An arginine stood out from a helix at the site on this target, a PCC domain-containing protein from Actinoplanes, with acidic residues nearby and a stretch of strands and loops alongside. The binder was a nanobody. All structures and binding outcomes here are computed predictions, with no affinity measurement behind them.

Target sequence: MDIESDGSRIFVRVDRGEDVVATVRLAVERLDLSAAVVTSGVGMVQAAELGSAAGGGKRSFPGLLDLSSLSGSVLRRHGTQVARLQAVLNDARNRTVGGRLIAARCHGVVGVLLAAVDLSMDVSEPPR

Starting nanobody: EVQLVESGGGLVQAGGSLRLSCVASGIIYEYYPFAWYRQPPGNERDWVATIDFGKKNYADSVKGRFTVSRDNAKNTLYLQMNSLEPEDTATYYCWDFELEIWGQGTLVTVSS

Structure prediction before any mutation:
């Protein structure tokens, strides 16, 4: 992983063999961000795992896919990072799959663009 | 597919100790958070503890008494519970934040 930042805009390079979601979470942790929004993610991945729309579980895609979109947030709940990233992936025939990205192993390089967001309180805190 | 199985619950006297285990039946990733929750009888599930990047967070009601840990080689999450109180009586669940799955739970009963 490599990170370049100009303050609120952060570029994360995911290196070959690294997991995309884990690398984004690690970048947020190393930069000590209270919250982040993922606005872009592009590159080749393999062994992608997408969350089920019906709740619980995952769907696995063992082959190479082209990650063309990655968006979502990394927020904190009880001080713990909760990442919720949505992905669009294409196969060699441009057939598209999409869903919540649980895991995907970087093949070559994946570039991820984040924006730091200053949230000074837990988003799930109940009203007084 | 992947399943989480809690164990180690039982009946214990107040002031006693228990160690709960949560074993995953599939591959889990060490960089992803896991949590313990508990559901007291007739109530909703409450957050107990989380482990993420080796950092540990606890609900105020258990801080100093409970310790969460993990053994990635065994795909196992632990909750060491010391100085148990009757208010700790609940079914304890582990939660995988990435897969969004619960275990089936293990009952802890603390008698006075």
């Amino acid at each position: 992983m490599d990170i370049e930042s100009d303050g609120s805009r952060i570029f994360v390079r995911v290196d070959r063999g690294e997991d995309v979601v884990a690398t984004v979470r690690l970048a947020v942790e190393r930069l000590d961000l209270s919250a982040a929004v993922v606005t872009s993610g592009v590159g080749m991945v393999q062994a992608a795992e997408l969350g089920s729309a019906a709740g619980g579980g995952k769907r696995s895609f063992p082959g190479l896919l082209d990650l063309s979109s990655l968006s979502g947030s990394v927020l904190r709940r009880h001080g713990t990072q909760v990442a919720r990233l949505q992905a669009v992936l294409n196969d060699a025939r441009n057939r598209t799959v999409g869903g919540r990205l649980i895991a995907a192993r970087c093949h070559g390089v994946v570039g991820v663009l984040l924006a730091a967001v200053d949230l000074s309180m837990d988003v799930s805190e109940p009203p007084r | 597919e992947v399943q989480l199985v809690e164990s180690g619950g039982g009946l214990v006297q107040a002031g006693g100790s228990l160690r709960l285990s949560c074993v995953a039946s599939g591959i889990i990733y060490e960089y992803y958070p896991f949590a313990w929750y508990r559901q007291p009888p007739g109530n909703e599930r409450d957050w107990v503890a989380t482990i993420d990047f080796g950092k540990k967070n606890y609900a105020d009601s258990v801080k100093g008494r409970f310790t969460v840990s993990r053994d990635n080689a065994k795909n196992t999450l632990y909750l060491q519970m010391n100085s148990l109180e009757p208010e700790d009586t609940a079914t304890y669940y582990c939660w995988d934040f990435e897969l969004e799955i619960w275990g089936q739970g293990t009952l802890v009963t603390v008698s006075s």

Numbering runs sequentially along each chain, not by an antibody scheme. At the start, the binder's CDR1 and CDR2 loops met the target helix bearing that arginine, Arg25, while CDR3 reached target Arg84, Arg100 and Ile102. Edited residues always belong to the binder.

The first mutant, Phe97 to Tyr in CDR3, left predicted binding about the same. Either ring rested against target Val82, and the added hydroxyl found no partner on the target. The starting design remained the running best.

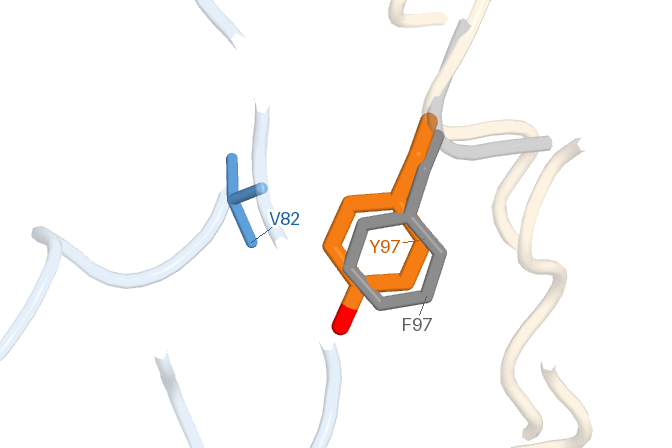
Phe97 to Tyr beside target Val82, with the old side chain gray, the new one orange and target residues blue. Only one of the repeated predictions is pictured each time, with dashes for its possible hydrogen bonds; the discussion ignores those that don't recur across predictions.

Glu98 to Gln, also in CDR3, was predicted to strengthen binding. The residue kept its backbone hydrogen bond to target Arg100 and its contact with target Ile102, and added a hydrogen bond to the Ile102 backbone, while binder Tyr32 lost its own. An amide can donate such a bond where a carboxylate cannot, which may have helped in this setting. The mutant became the running best.

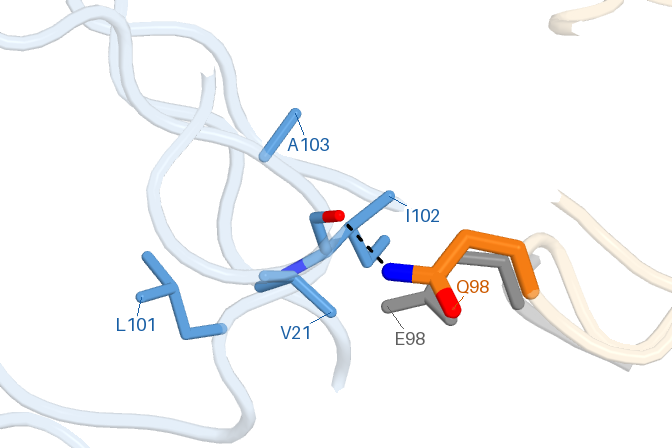
Glu98 to Gln near target Val21, Leu101, Ile102 and Ala103.

Tyr29 to Pro in CDR1 made no appreciable difference to predicted binding. Neither residue held a steady target contact in this background, so there was probably little to lose. The edit was not kept.

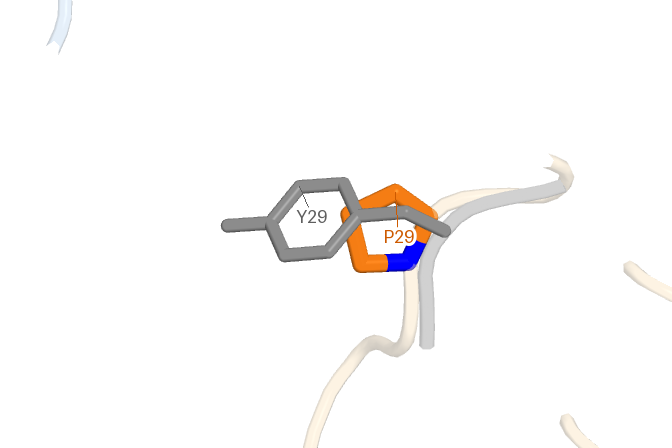
Tyr29 to Pro, with no target residue close enough to be drawn.

Pairing Tyr32 to Phe in CDR1 with Thr50 to Val in CDR2 also left modelled binding level. Phe32 gave up the hydrogen bond to target Asp19 but lay against Val21, Ala22 and Arg25 of the target helix. Val50, similar in shape to threonine, still touched target Thr80. Neither edit was retained.

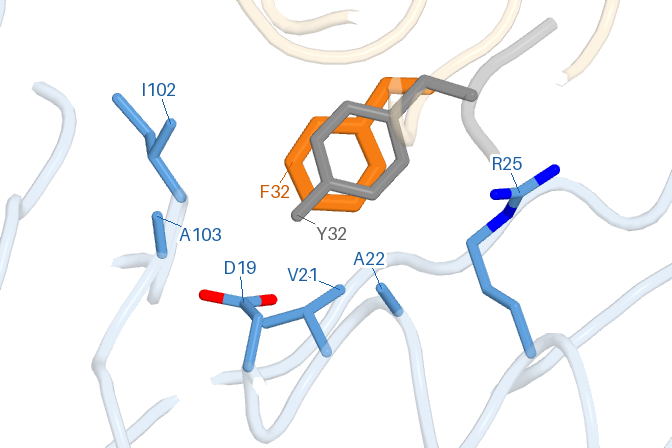
Tyr32 to Phe among target Asp19, Val21, Ala22, Arg25, Ile102 and Ala103.

With Tyr32 to His, Thr50 to Val and Phe97 to Tyr together, predicted binding was again essentially unchanged. His32 lost its helix contacts and only grazed target Ile102, while the other two positions kept their partners. Binder Tyr29 and Tyr31 gained contacts with target Glu49 and Asp19, respectively, perhaps in compensation. The running best stood.

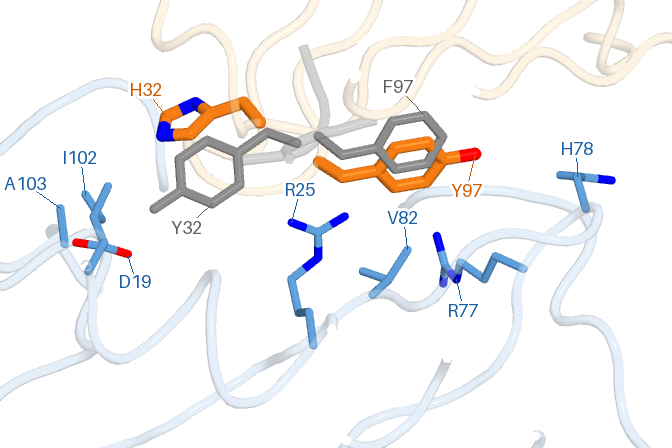
Tyr32 to His and Phe97 to Tyr, with target Asp19, Arg25, Arg77, Val82 and Ile102 among the residues drawn.

Pro33 to Ala in CDR1, with Glu100 to Asp in CDR3, was predicted to weaken binding. Alanine scarcely reached target Arg25 and Thr80, against which the proline ring had sat. Asp100 kept the salt bridges to target Arg84 and Arg100 but no longer lay against the latter. Either shortening could have been responsible, and both were dropped.

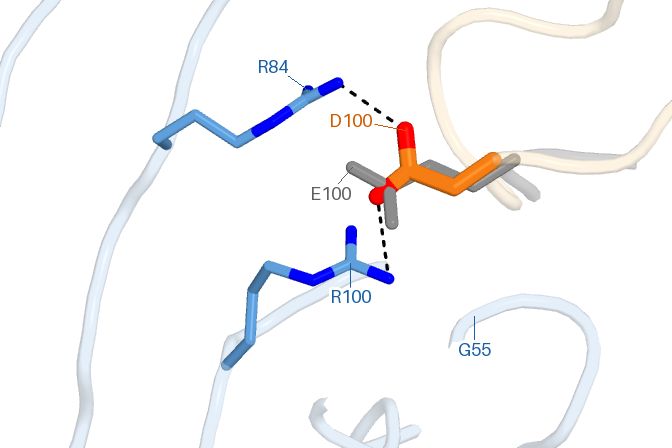
Glu100 to Asp near target Gly55, Arg84 and Arg100.

Phe53 to Arg in CDR2 had no clear effect on predicted binding. The ring had covered target Arg25, Leu26 and Glu29, whereas arginine merely brushed Leu26. Binder Tyr32 regained its bond to the target Ile102 backbone, possibly offsetting the loss. The running best did not change.

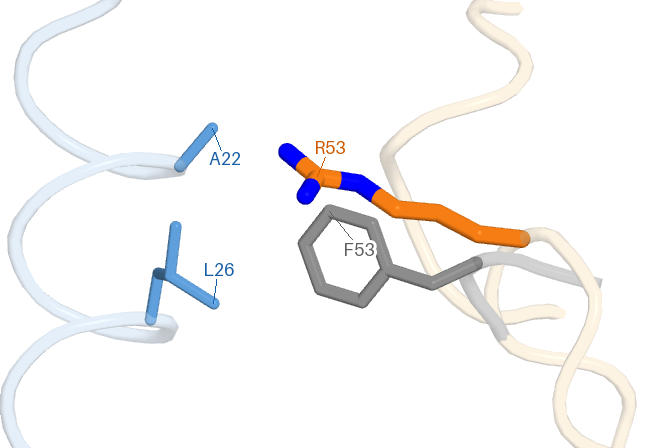
Phe53 to Arg near target Ala22 and Leu26, with the old binder laid onto the new pose.

The combination of Phe53 to Arg, Phe97 to Tyr and the reversion Gln98 to Glu was predicted to strengthen binding. This time Arg53 formed a salt bridge with target Glu29, despite lying near the like-charged target Arg25. Glu98 traded the Ile102 backbone bond for a salt bridge with target Lys58, and Tyr97 stayed on target Val82. Binder Val2 and Ile27 gained backbone hydrogen bonds to target Gly56 and Lys58, respectively.

Arg53 and Tyr97 had each been neutral alone, and Glu98 had earlier trailed glutamine, so the gain seemed to depend on the combination. All three passed into the running best.

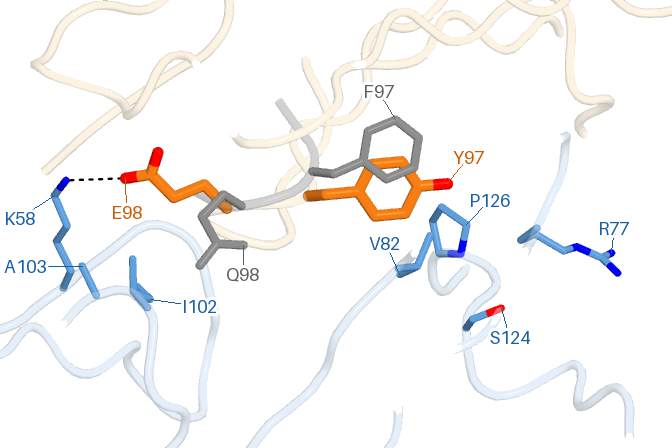
Gln98 to Glu and Phe97 to Tyr, with target Lys58, Arg77, Val82 and Ile102 among the residues drawn.

Tyr29 to Phe, Pro33 to Leu and Arg53 to Lys together were predicted to weaken binding greatly. By now Tyr29 hydrogen-bonded to target Glu49 and lay against target Ile102 and Ala103, and phenylalanine held none of these contacts. Leu33 kept target Thr80 but lost Arg25, and Lys53, though still positive, did not preserve the bridge to target Glu29. The blame could not be divided, and the mutant was discarded.

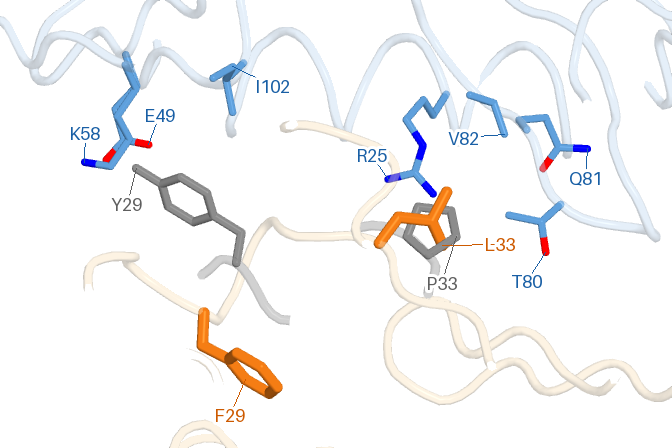
Pro33 to Leu and Tyr29 to Phe, with target Arg25, Glu49, Thr80 and Ile102 among the residues drawn.

A single CDR2 edit, Asp52 to Thr, brought a large weakening of predicted binding. Aspartate had formed a salt bridge with target Arg25 and rested on target Thr80. Neutral threonine hardly touched Thr80 and lost the bridge, and binder Pro33 also came off Arg25. Pairing with that arginine evidently outweighed any repulsion from nearby target Glu29, and Asp52 stayed.

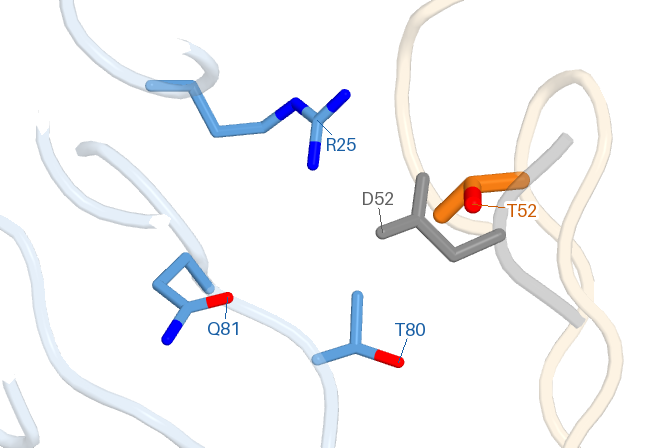
Asp52 to Thr near target Arg25, Thr80 and Gln81.

Tyr31 to Phe in CDR1, with Asn57 to His in CDR2, was predicted to strengthen binding. Phe31 lost a hydrogen bond to target Asp19 but still lay on Asp19 and Ala22 and kept its backbone bond to target Arg25. His57 shifted that position's packing and hydrogen bond from target His78 to the Gly79 backbone. These contacts did not clearly explain the gain, and neither edit was tried alone. Both joined the running best.

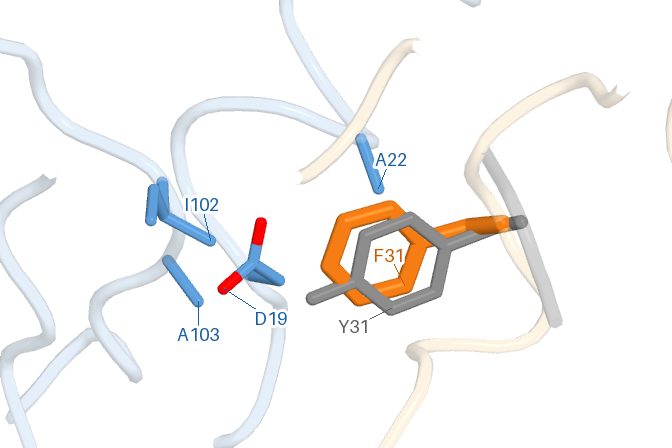
Tyr31 to Phe near target Asp19, Ala22, Ile102 and Ala103.

Lys56 to Thr in CDR2, combined with Glu98 to Gln, weakened predicted binding. Position 56 had no steady target contact either way. Gln98 bonded to the backbone of target Leu101 and Ile102 but gave up the salt bridge to target Lys58, and binder Ile27 lost its bond to that lysine too. Glutamine had earlier replaced a glutamate that lacked this bridge, which may explain the different result. Neither edit was kept.

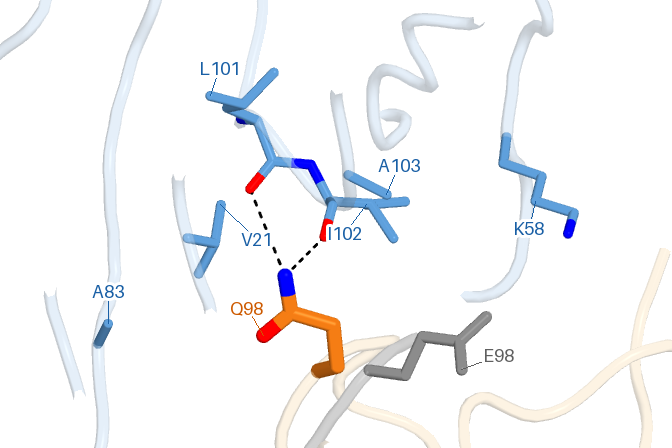
Glu98 to Gln near target Val21, Lys58, Leu101 and Ile102.

A mutant carrying Tyr32 to Phe, Lys56 to Thr and Glu98 to Gln was likewise predicted to weaken binding relative to the running best. Thr56 made no steady contact, and both links to target Lys58 disappeared again. Phe32 left target Ile102 for Val21 and Ala103, while binder Tyr29 let go of target Glu49. It was set aside.

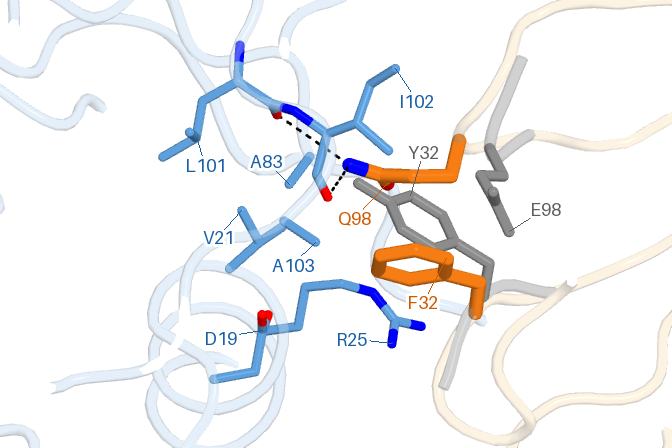
Glu98 to Gln and Tyr32 to Phe, with target Val21, Leu101, Ile102 and Ala103 among the residues drawn.

Tyr32 to Arg, with Leu99 to Gly in CDR3, was predicted to weaken binding sharply. Arg32 made only a glancing contact with target Ile102. Gly99 lost both leucine's contact with target Lys58 and its backbone pairing with target Gly56, and binder Glu98 came away from Lys58 and Ile102. Glycine's flexibility may have loosened the loop, though the arginine could have contributed as well. Both edits were dropped.

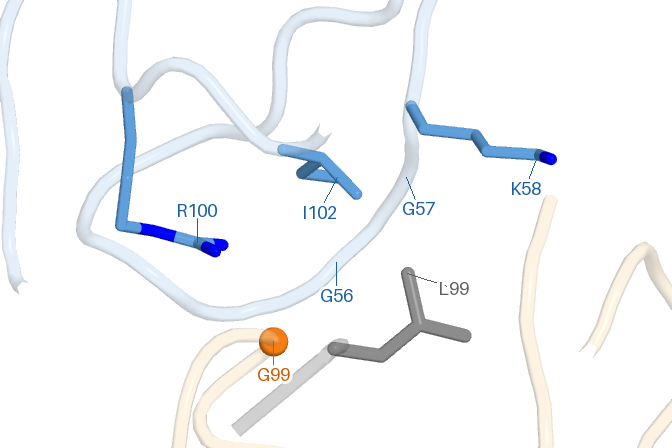
Leu99 to Gly near target Gly56, Gly57, Lys58, Arg100 and Ile102.

Tyr32 to Phe on its own greatly weakened modelled binding. The ring still touched target Ile102 but, without a hydroxyl, could not bond to its backbone. Binder Tyr29 also lost Ile102, and binder Ile27 lost target Lys58. The hydroxyl probably anchored CDR1 in this arrangement, whereas the Ile102 bond had already been absent when Phe32 was tolerated earlier. Tyr32 was retained.

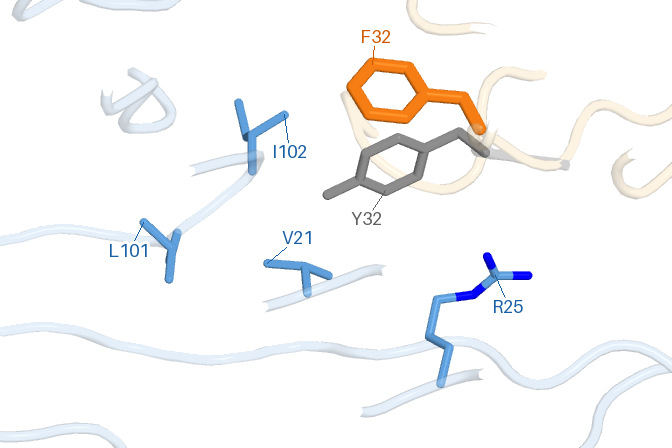
Tyr32 to Phe near target Val21, Arg25, Leu101 and Ile102.

Tyr32 to Phe, Thr50 to Leu and Lys56 to Thr together were predicted to weaken binding. Phe32 again lacked the backbone bond, though it lay on target Val21 and Ile102. Leu50 kept target Thr80, and Thr56 had no steady partner. The penalty was milder than for Phe32 alone, perhaps because binder Asp52 gained a hydrogen bond to Thr80 and moved clear of target Glu29. The running best held.

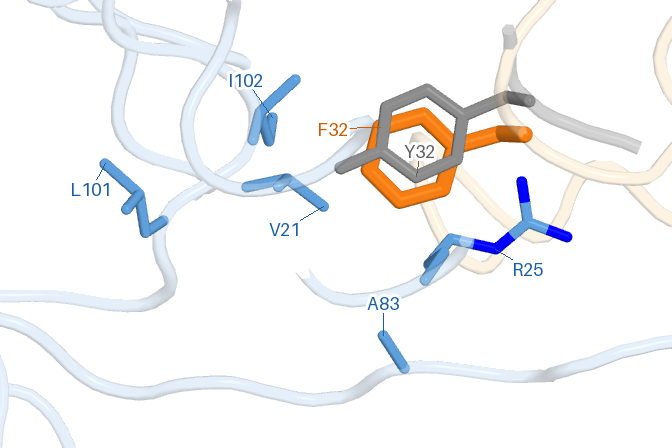
Tyr32 to Phe near target Val21, Arg25, Ala83, Leu101 and Ile102.

Thr50 to Leu with Glu98 to Gln also weakened predicted binding. Leu50 stayed on target Thr80, while Gln98 again exchanged the target Lys58 bridge for a bond to the Ile102 backbone. Binder Ile27 and Leu99 lost their backbone bonds to target Lys58 and Gly56. The recurring pattern pointed toward position 98, though that edit was never isolated in this background. Neither edit was kept.

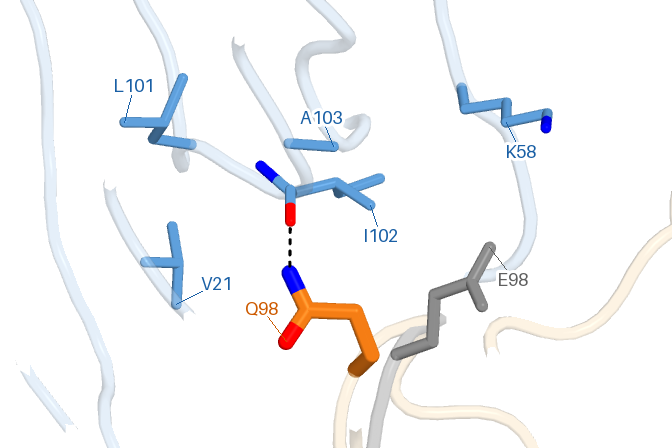
Glu98 to Gln near target Val21, Lys58, Leu101, Ile102 and Ala103.

The overall best design differed from the start by Tyr31 to Phe, Phe53 to Arg, Asn57 to His and Phe97 to Tyr. It was predicted to bind far more strongly than the start, with a confidently modelled interface.

Final nanobody: EVQLVESGGGLVQAGGSLRLSCVASGIIYEFYPFAWYRQPPGNERDWVATIDRGKKHYADSVKGRFTVSRDNAKNTLYLQMNSLEPEDTATYYCWDYELEIWGQGTLVTVSS

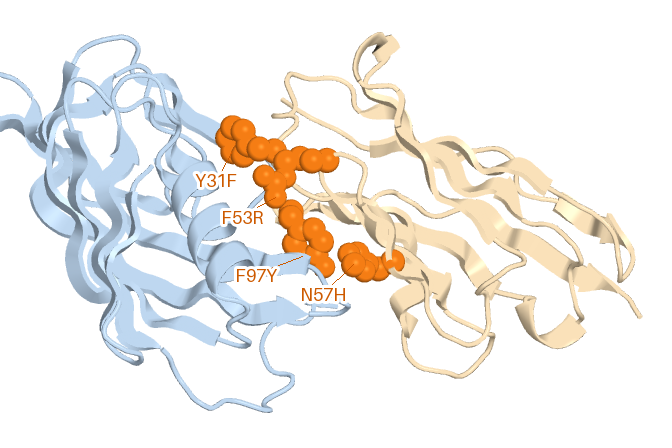
The whole final complex, with the target pale blue, the binder pale orange and the side chains that differ from the start as orange spheres.

Against this target, the predictions favored matched charges and well-placed hydrogen bonds to the target backbone. The clearest single-edit evidence supported binder Asp52 opposite target Arg25 and, in the final arrangement, binder Tyr32 with its hydroxyl on the target Ile102 backbone. Combined edits favored binder Arg53 facing target Glu29, Glu98 bridging target Lys58, and Phe31 on the target helix together with His57 at target Gly79.

The best model also placed binder Tyr29 on target Glu49, Pro33 against target Arg25 and Thr80, Leu99 beside target Gly56 and Lys58, and Glu100 against target Arg84 and Arg100. Its framework reached the target's tail, from Glu125 to Arg128, though no edit tested those contacts. Binder position 97 accepted either Phe or Tyr over target Val82.

The predictions argued against neutralizing Asp52, removing the Tyr32 hydroxyl once it held the target backbone, and giving up Glu98 once it paired with target Lys58. Less directly, they disfavored mutants that replaced Pro33, shortened Glu100 or put glycine at position 99.